# Reading an antibody interface on a Cro/CI family regulator

An arginine projects from a loop of the target, a Cro/CI family transcriptional regulator from Pseudomonas, and meets both chains of an antibody Fv. What should a binder offer this residue and its neighbors?

Target sequence: MPGKERPIDQVVRLAGGQAELARRCNTSQPRIWQCINRNQRVPADLVIPFEKAVMGEVTRHQLRPDLYPVETTEAPSE

Starting Fv: VH: QVQLVQSGAEVKKPGASVKVSCKASGYTFTDYYMHWVRQAPGQGLEWMGEIDAKDGETNYNEKFNTRVTMTRDTSTSTVYMELSSLRSEDTAVYYCVLEFPGEDDSLSSYWGQGTTVTVSS VL: DIQLTQSPSFLSASVGDRVTITCSASTSSRSFEWYQQKPGKAPKLLIYTASKLQSGVPSRFSGSGSGTEFTLTISSLQPEDFATYYCHQLYGNLATFGQGTKLEIK

Predicted structure:
């Protein structure tokens, strides 16, 4: 839906800001700034750290669905 | 004092490949994307693509997607751009470009000195 | 693909004139820049985020606009402002430059 908050914006908000997110993820504010201001994809190495930084409230599947597709129709159960 | 130092000028025949290097210093190399931009004689600036220095992930301009490869070596803080199947239209100055956001939401842009690649028969 | 259309392509003006260059984008973005390039030199960033001045850029340069329409203004043209000016936008994982505006000083 248009107008929904982007996953990166949710992560930054839930973490308490860009600097705090950078601290939680052992990365730098410039890398996060680029995600926010350049509309760039979340770097592959930050996907899991971001998910962990917000206790899974924003998931790897939401951050990079190209890297972590949701397998809702083809679960290989059993 | 950010510096981007590029490899020297190249003269190539059509159909060959060229690999231009860009050695970075004065900042934490893996924290930033590196971009490549070219400029043909008398023409405007053309963005070719970018590479994430941390993990090597790339995004290319569709125009070059089948011919360009960008790589990096974190041990030497060096980015490479290779362009294959060269044509005379690829004659240009090639720049590596660093976007450098500051702590106060400021932005700096650092450009290498440029590498002239001439493609002629 | 992102498309940036600059206007005009060429501009001739006198020292002291107010000069305006416009750029129309096909896509709205938070990131929009203006670059200055003098002959034989790499481009230099003047304006970032549409309206913020890069450090060391004289205050006679200003940027404005949002969405898809952007303007670079030189309030009182100086002889050293002879250059080609480019708009630049990065959206998602793509970037592009406008075709350039060559500014000649009479």
């Amino acid at each position: 839906m248009p107008g929904k908050e982007r996953p990166i914006d949710q992560v930054v908000r839930l973490a308490g800001g860009q600097a705090e997110l950078a601290r939680r993820c052992n990365t730098s504010q410039p890398r996060i700034w680029q995600c926010i201001n350049r509309n760039q994809r979340v770097p592959a190495d930050l996907v899991i750290p971001f998910e962990k930084a917000v206790m899974g409230e924003v998931t790897r599947h939401q951050l990079r669905p190209d890297l972590y597709p949701v397998e809702t129709t083809e679960a290989p159960s059993e | 004092q950010v510096q981007l130092v590029q490899s020297g000028a190249e003269v190539k025949k059509p159909g060959a490949s060229v690999k231009v290097s860009c050695k970075a210093s004065g900042y934490t190399f893996t924290d930033y994307y590196m971009h490549w931009v070219r400029q043909a004689p008398g023409q405007g600036l053309e963005w070719m693509g970018e590479i994430d220095a941390k993990d090597g992930e790339t995004n290319y301009n569709e125009k070059f997607n089948t011919r360009v490869t960008m790589t990096r070596d974190t041990s030497t803080s060096t980015v490479y751009m290779e362009l294959s199947s060269l044509r005379s239209e690829d004659t240009a100055v090639y720049y590596c470009v660093l976007e450098f956001p500051g702590e106060d939401d400021s932005l700096s842009s650092y450009w290498g000195q440029g590498t002239t690649v001439t493609v002629s028969s | 693909d992102i498309q940036l259309t600059q206007s005009p392509s060429f501009l001739s003006a006198s020292v002291g004139d107010r000069v305006t260059i416009t750029c129309s984008a096909s896509t709205s973005s938070r990131s929009f820049e203006w670059y200055q390039q003098k002959p034989g030199k790499a481009p230099k960033l003047l304006i970032y985020t549409a309206s913020k001045l890069q450090s060391g850029v004289p205050s006679r340069f200003s940027g404005s606009g949002s969405g898809t329409e952007f303007t670079l203004t030189i309030s009182s043209l100086q002889p050293e402002d002879f250059a080609t000016y480019y708009c630049h936008q990065l959206y998602g994982n793509l970037a592009t430059f406008g075709q350039g505006t060559k500014l000649e000083i009479k």

Every structure and outcome here is computed rather than measured, with the effect of each mutant deduced from how a predictive model rates its interface. Binder residues carry H: for the heavy chain or L: for the light chain, and target residues have no prefix. Numbering runs sequentially along each chain. Each mutant is made from and compared with the incumbent, the best design so far.

## The heavy-chain loops and their light-chain neighbors

What happens when H:Y32W, H:K54F, L:S29L and L:L90I are made together? Predicted affinity is essentially unchanged, so the starting design stays. H:Trp32 keeps the tyrosine's contact with Pro30 and reaches Gln34, while H:Phe54 lies against Asp45 as well as Arg31. L:Ile90 rests on Arg38, the central arginine, as leucine did, and L:Leu29 makes no lasting contact. Losses elsewhere, including the hydrogen bond from H:Asp105 to Trp33, may offset the added packing.

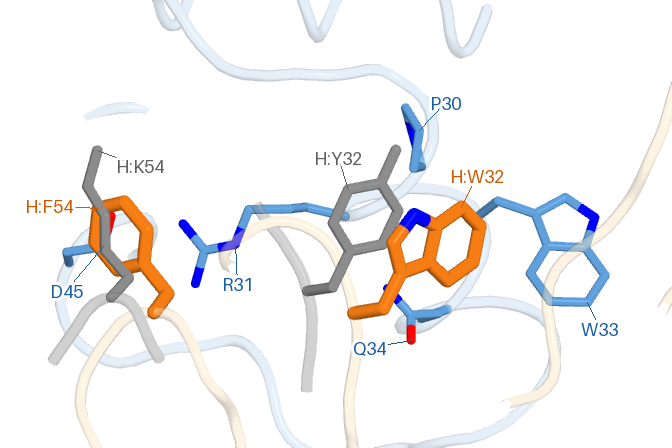
H:Y32W and H:K54F near Pro30, Arg31, Gln34 and Asp45, with old side chains in gray, new ones in orange and target residues in blue. Here and below, any dashes link polar atoms that lie close in one sampled model; the discussion ignores those that don't recur across predictions.

How does the binder respond to H:D31V, H:Y32K, H:E57K and L:R30L? Predicted affinity decreases. In the incumbent, H:Asp31 hydrogen-bonds to Ser28, H:Tyr32 covers Pro30, and H:Glu57 forms salt bridges with Arg41 and Arg64. The mutant cannot be placed reliably, so its contacts are unknown. A lysine facing those arginines could cost more than is gained by removing the like-charge pairing of L:Arg30 with Arg6.

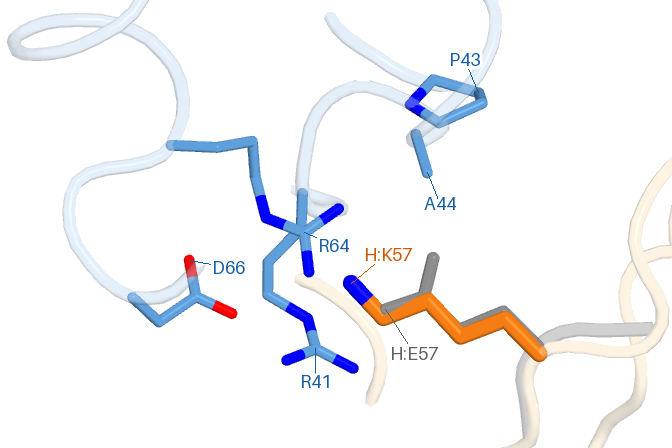
H:E57K, overlaid on the incumbent's pose, near Arg41, Arg64 and Asp66.

What about the smaller, less polar side chains of H:Y33L, H:E50T, H:E99V and L:N93V? The predicted effect is negative. The original residues span the site: H:Tyr33 lies on Gln34 and Gln40, H:Glu50 hydrogen-bonds to Gln40, H:Glu99 pairs with Arg38, and L:Asn93 bonds to the Arg41 backbone. Removing so many polar groups at once may be too much, though no dependable model of the complex shows which matter.

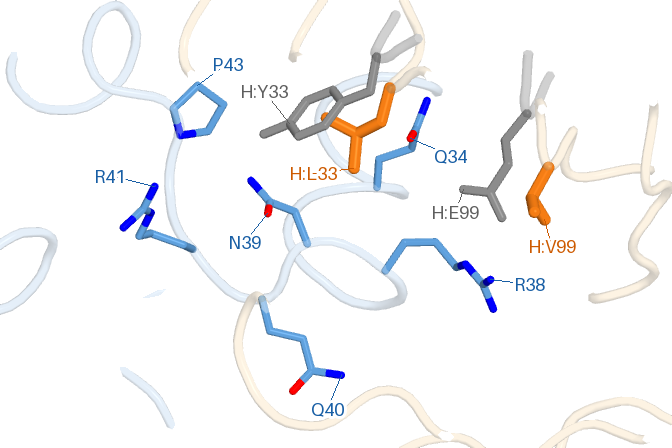
H:Y33L and H:E99V near Gln34, Arg38 and Gln40.

Where does H:K54S with L:E33W lead? This pair is expected to reduce affinity. H:Lys54 lies against Arg31 in the incumbent, and L:Glu33 forms a salt bridge with Arg38. A bulky, neutral tryptophan cannot supply that bridge, but the mutant's pose is uncertain and the serine may contribute too.

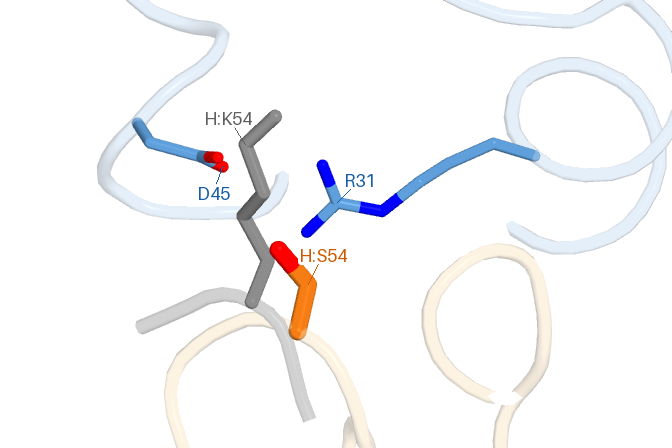
H:K54S beside Arg31 and Asp45.

And H:L107I together with L:Y91G? Predicted affinity decreases here as well. Before the change, H:Leu107 rests on Trp33, while L:Tyr91 only grazes Arg38 and Asn39. Isoleucine branches differently and glycine can loosen a loop, but without a trustworthy pose the contacts do not settle the cause.

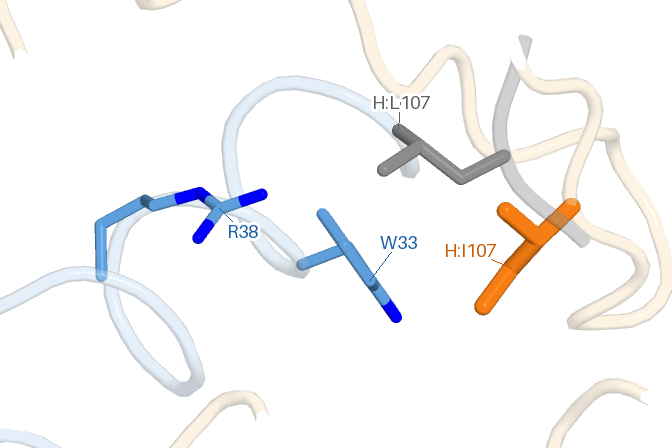
H:L107I beside Trp33 and Arg38.

## The target loop from Arg38 to Arg41

What follows from adding a charge to each chain with H:Y33R and L:G92D? Predicted affinity increases, and both mutations are carried forward. H:Arg33 lies against Gln34 and Gln40, much as the tyrosine did. Where glycine hardly reached the loop, L:Asp92 presses against Asn39, hydrogen-bonds to it, and makes a backbone-to-backbone hydrogen bond with Arg38. L:Tyr91 also settles onto Arg38. A closer fit to this polar loop is a plausible explanation, although neither mutation is tested alone.

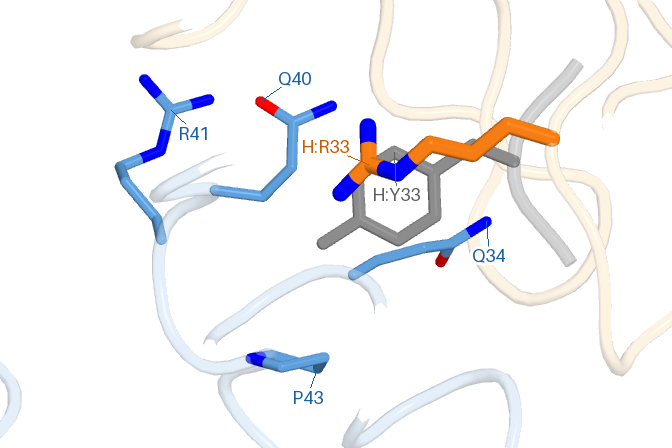
H:Y33R near Gln34, Gln40 and Arg41.

How do H:D105Y and L:Y91F fare on this new incumbent? They are expected to reduce affinity. H:Asp105, now only brushing Gln18, Trp33 and Asn37, becomes a tyrosine lying against Gln29. L:Phe91 loses the hold that tyrosine had on Arg38 and Asn39. The binder shifts, giving up hydrogen bonds to Ser28 and Gln40 and bringing H:Arg33 near Arg31 and Arg38, where repulsion is likely.

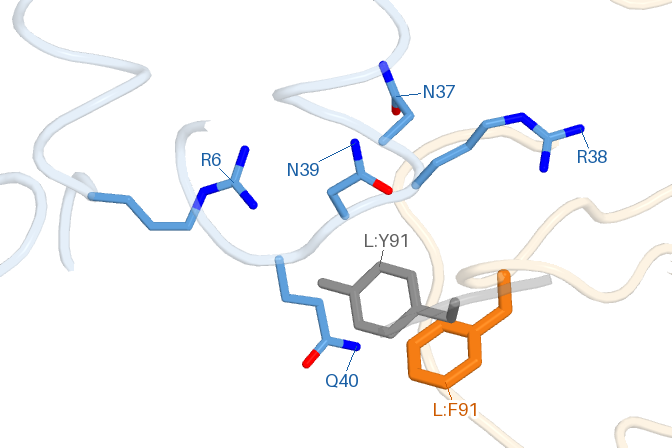
L:Y91F near Asn37, Arg38, Asn39 and Gln40.

What does H:K54A do in combination with L:L90E? The predicted effect is strongly positive, and this mutant becomes the incumbent. L:Glu90 turns leucine's packing against Arg38 into a salt bridge, joining L:Glu33 at that arginine. H:Ala54 still touches Arg31 but no longer sets a positive charge beside it. H:Asp31 and H:Asp55 gain hydrogen bonds, while H:Glu50 loses its bond to Gln40 and H:Glu57 its bridge to Arg41. Both mutations appear to suit the target's positive charge, and their shares cannot be separated.

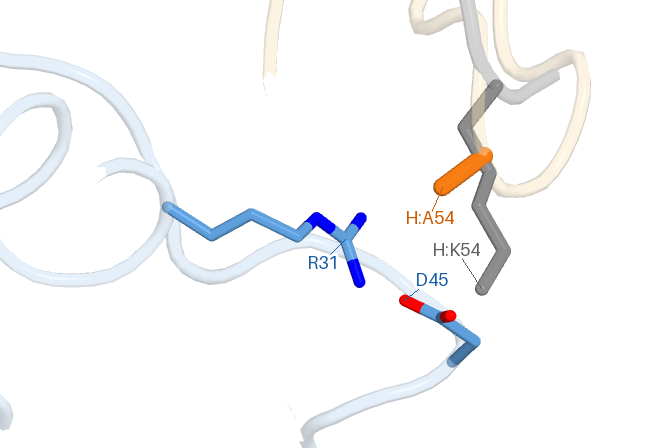
H:K54A beside Arg31 and Asp45.

## Between Trp33 and Asn39

Suppose the third heavy-chain loop takes H:E99M, H:F100T and H:P101V, with L:K52N alongside: what then? The set is expected to enhance affinity, and all four mutations are kept. H:Val101 retains proline's contact with Trp33 and adds Pro30, both good partners for a small hydrophobic side chain. H:Met99 gives up the salt bridge to Arg38 and scarcely meets it, a loss perhaps affordable because L:Glu33 and L:Glu90 already pair with that charge. H:Thr100 and L:Asn52, like their predecessors, make no stable contact. Elsewhere H:Asp55 gains a bridge to Arg31 and H:Leu107 reaches Arg38, so the benefit may be distributed.

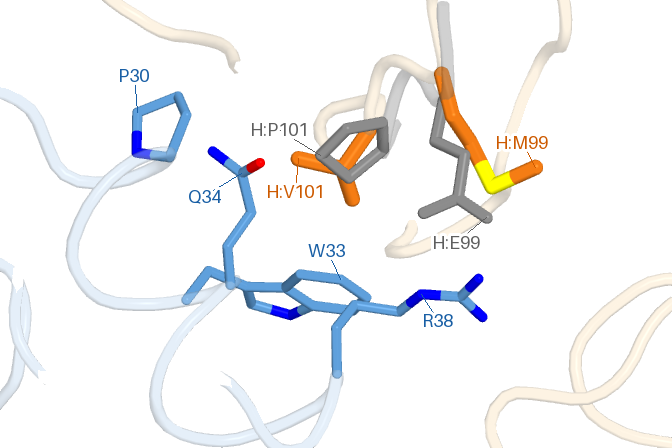
H:P101V and H:E99M near Pro30, Trp33, Gln34 and Arg38.

What do the rings introduced by L:S31H and L:T49Y bring? Their predicted effect is negative. L:Ser31 hydrogen-bonds to Asn39 and the Arg38 backbone, whereas histidine bonds to the Asn37 backbone and spreads over Asn37, Arg38 and Asn39. L:Tyr49 reaches Trp33, where threonine merely skimmed Arg38. Meanwhile H:Leu107 loses both Trp33 and Arg38, which suggests that the new rings displace useful packing.

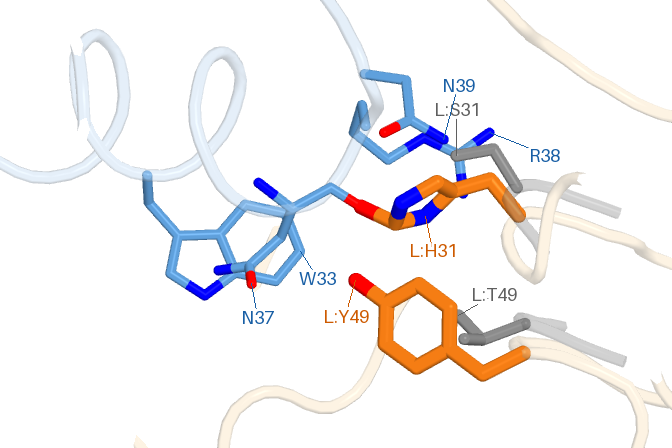
L:S31H and L:T49Y near Trp33, Asn37, Arg38 and Asn39.

And if side chains shrink instead, with H:L107S and L:S31G? Predicted affinity decreases. H:Ser107 keeps only a faint contact with Trp33, where leucine covered Trp33 and Arg38. L:Gly31 loses serine's hydrogen bonds to the loop, and the bridge from H:Asp55 to Arg31 disappears too. The smaller residues seem to leave this surface underfilled.

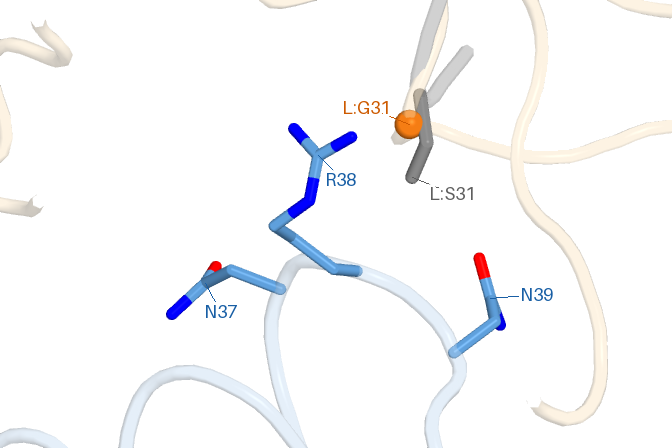
L:S31G beside Asn37, Arg38 and Asn39.

What is the effect of H:D31N with L:S29P? Predicted affinity decreases sharply. H:Asn31 preserves aspartate's hydrogen bonds to Ser28 and Gln34 but loses its charge and its packing against Pro30. L:Pro29 drops serine's hydrogen bond to Asn39, L:Ser31 loses its own bond to that residue, and L:Arg30 ends up near Arg6. Proline may reshape the light-chain loop, and the lost negative charge may also matter at such a basic site.

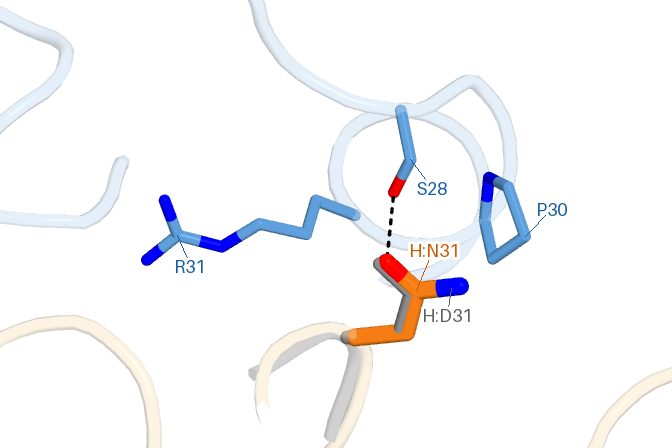
H:D31N beside Ser28, Pro30 and Arg31.

How does the interface take H:M99L, L:S31Y, L:T49E and L:D92Y? This mutant is expected to reduce affinity. In the incumbent, L:Asp92 has a backbone hydrogen bond with Asn39 and a salt bridge with Arg41, and tyrosine keeps neither. L:Tyr31, like the earlier histidine, trades serine's hydrogen bonds for the Asn37 backbone. H:Leu99 and L:Glu49 stay at the fringe. H:Val101 and H:Asp105 also lose their hold on Trp33, and the restored bridge from H:Glu57 to Arg41 apparently does not compensate.

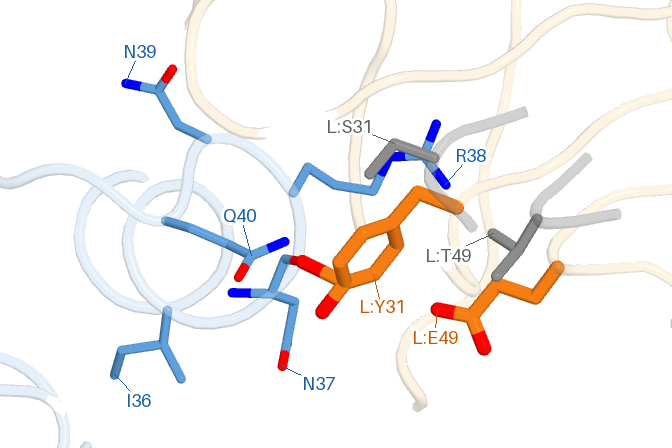
L:S31Y and L:T49E near Asn37, Arg38, Asn39 and Gln40.

## The helix carrying Pro30 and Arg31

What comes of the hydrophobic pair H:D52L and H:V101F? The predicted effect is strongly negative. The binder adopts a different pose, in which H:Leu52 lies against Arg41, whereas aspartate formed a salt bridge with Arg31. H:Phe101 meets Gln34, Cys35 and Asn39 in place of valine's Pro30 and Trp33. The missing charge, the larger ring or both may make the earlier arrangement unfavorable.

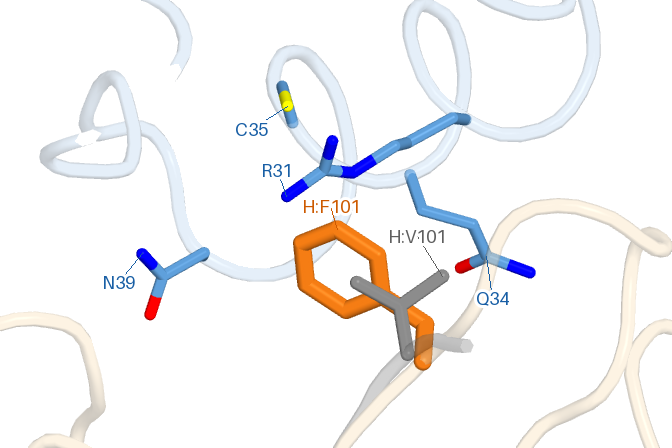
H:V101F, with the incumbent overlaid on the mutant's pose, near Arg31, Gln34, Cys35 and Asn39.

What about H:D52Y, H:D55Y, H:V101L and H:D105N? Together they are expected to reduce affinity greatly. In the incumbent, H:Asp52 and H:Asp55 both pair with Arg31, H:Val101 sits on Pro30 and Trp33, and H:Asp105 hydrogen-bonds to Trp33. No reliable pose emerges for the mutant. Depriving Arg31 of acidic partners is a plausible cause, consistent with the previous mutant, although both also enlarge H:Val101.

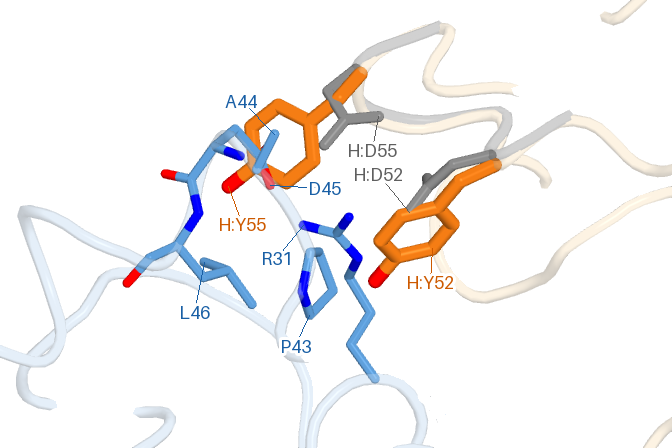
H:D55Y and H:D52Y, overlaid on the incumbent's pose, near Arg31, Ala44 and Asp45.

## The whole interface

The best design carries H:Y33R, H:K54A, H:E99M, H:F100T, H:P101V, L:K52N, L:L90E and L:G92D. Its interface is modelled with confidence, and its predicted affinity is far above that of the starting Fv.

Its sequence: VH: QVQLVQSGAEVKKPGASVKVSCKASGYTFTDYRMHWVRQAPGQGLEWMGEIDAADGETNYNEKFNTRVTMTRDTSTSTVYMELSSLRSEDTAVYYCVLMTVGEDDSLSSYWGQGTTVTVSS VL: DIQLTQSPSFLSASVGDRVTITCSASTSSRSFEWYQQKPGKAPKLLIYTASNLQSGVPSRFSGSGSGTEFTLTISSLQPEDFATYYCHQEYDNLATFGQGTKLEIK

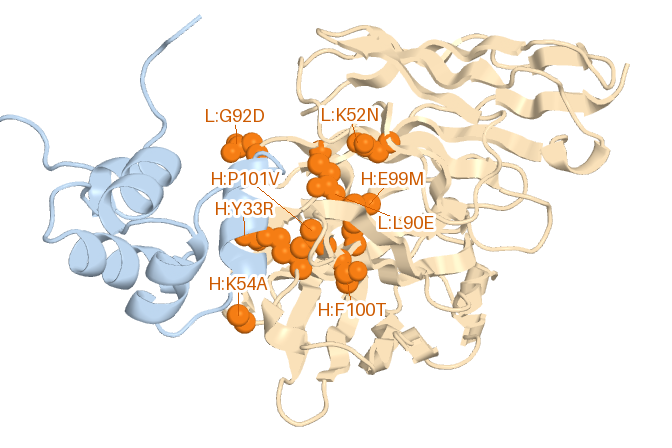
The whole final complex, with the target in pale blue, the binder in pale orange and the side chains that differ from the start as orange spheres.

So what does this target want? Because the mutations come in groups, lessons about single positions remain inferences. The predictions favor acids facing its arginines: L:Glu33 and L:Glu90 at Arg38, H:Asp52 and H:Asp55 at Arg31, L:Asp92 at Arg41, and H:Glu57 at Arg64. They favor moderately sized aliphatic side chains on Trp33, supplied by H:Val101 and H:Leu107, with an aromatic such as H:Tyr32 on Pro30. Small polar residues complete the fit, with H:Asp31 at Ser28, and L:Ser29, L:Ser31 and L:Asn93 along the loop from Arg38 to Arg41.

The predictions disfavor designs that replace those arginine-facing acids with bulky or positive side chains, exchange L:Ser31 for a ring or glycine, put proline in place of L:Ser29, or enlarge H:Val101. At this site they favor matched charges and well-placed hydrogen bonds over added bulk.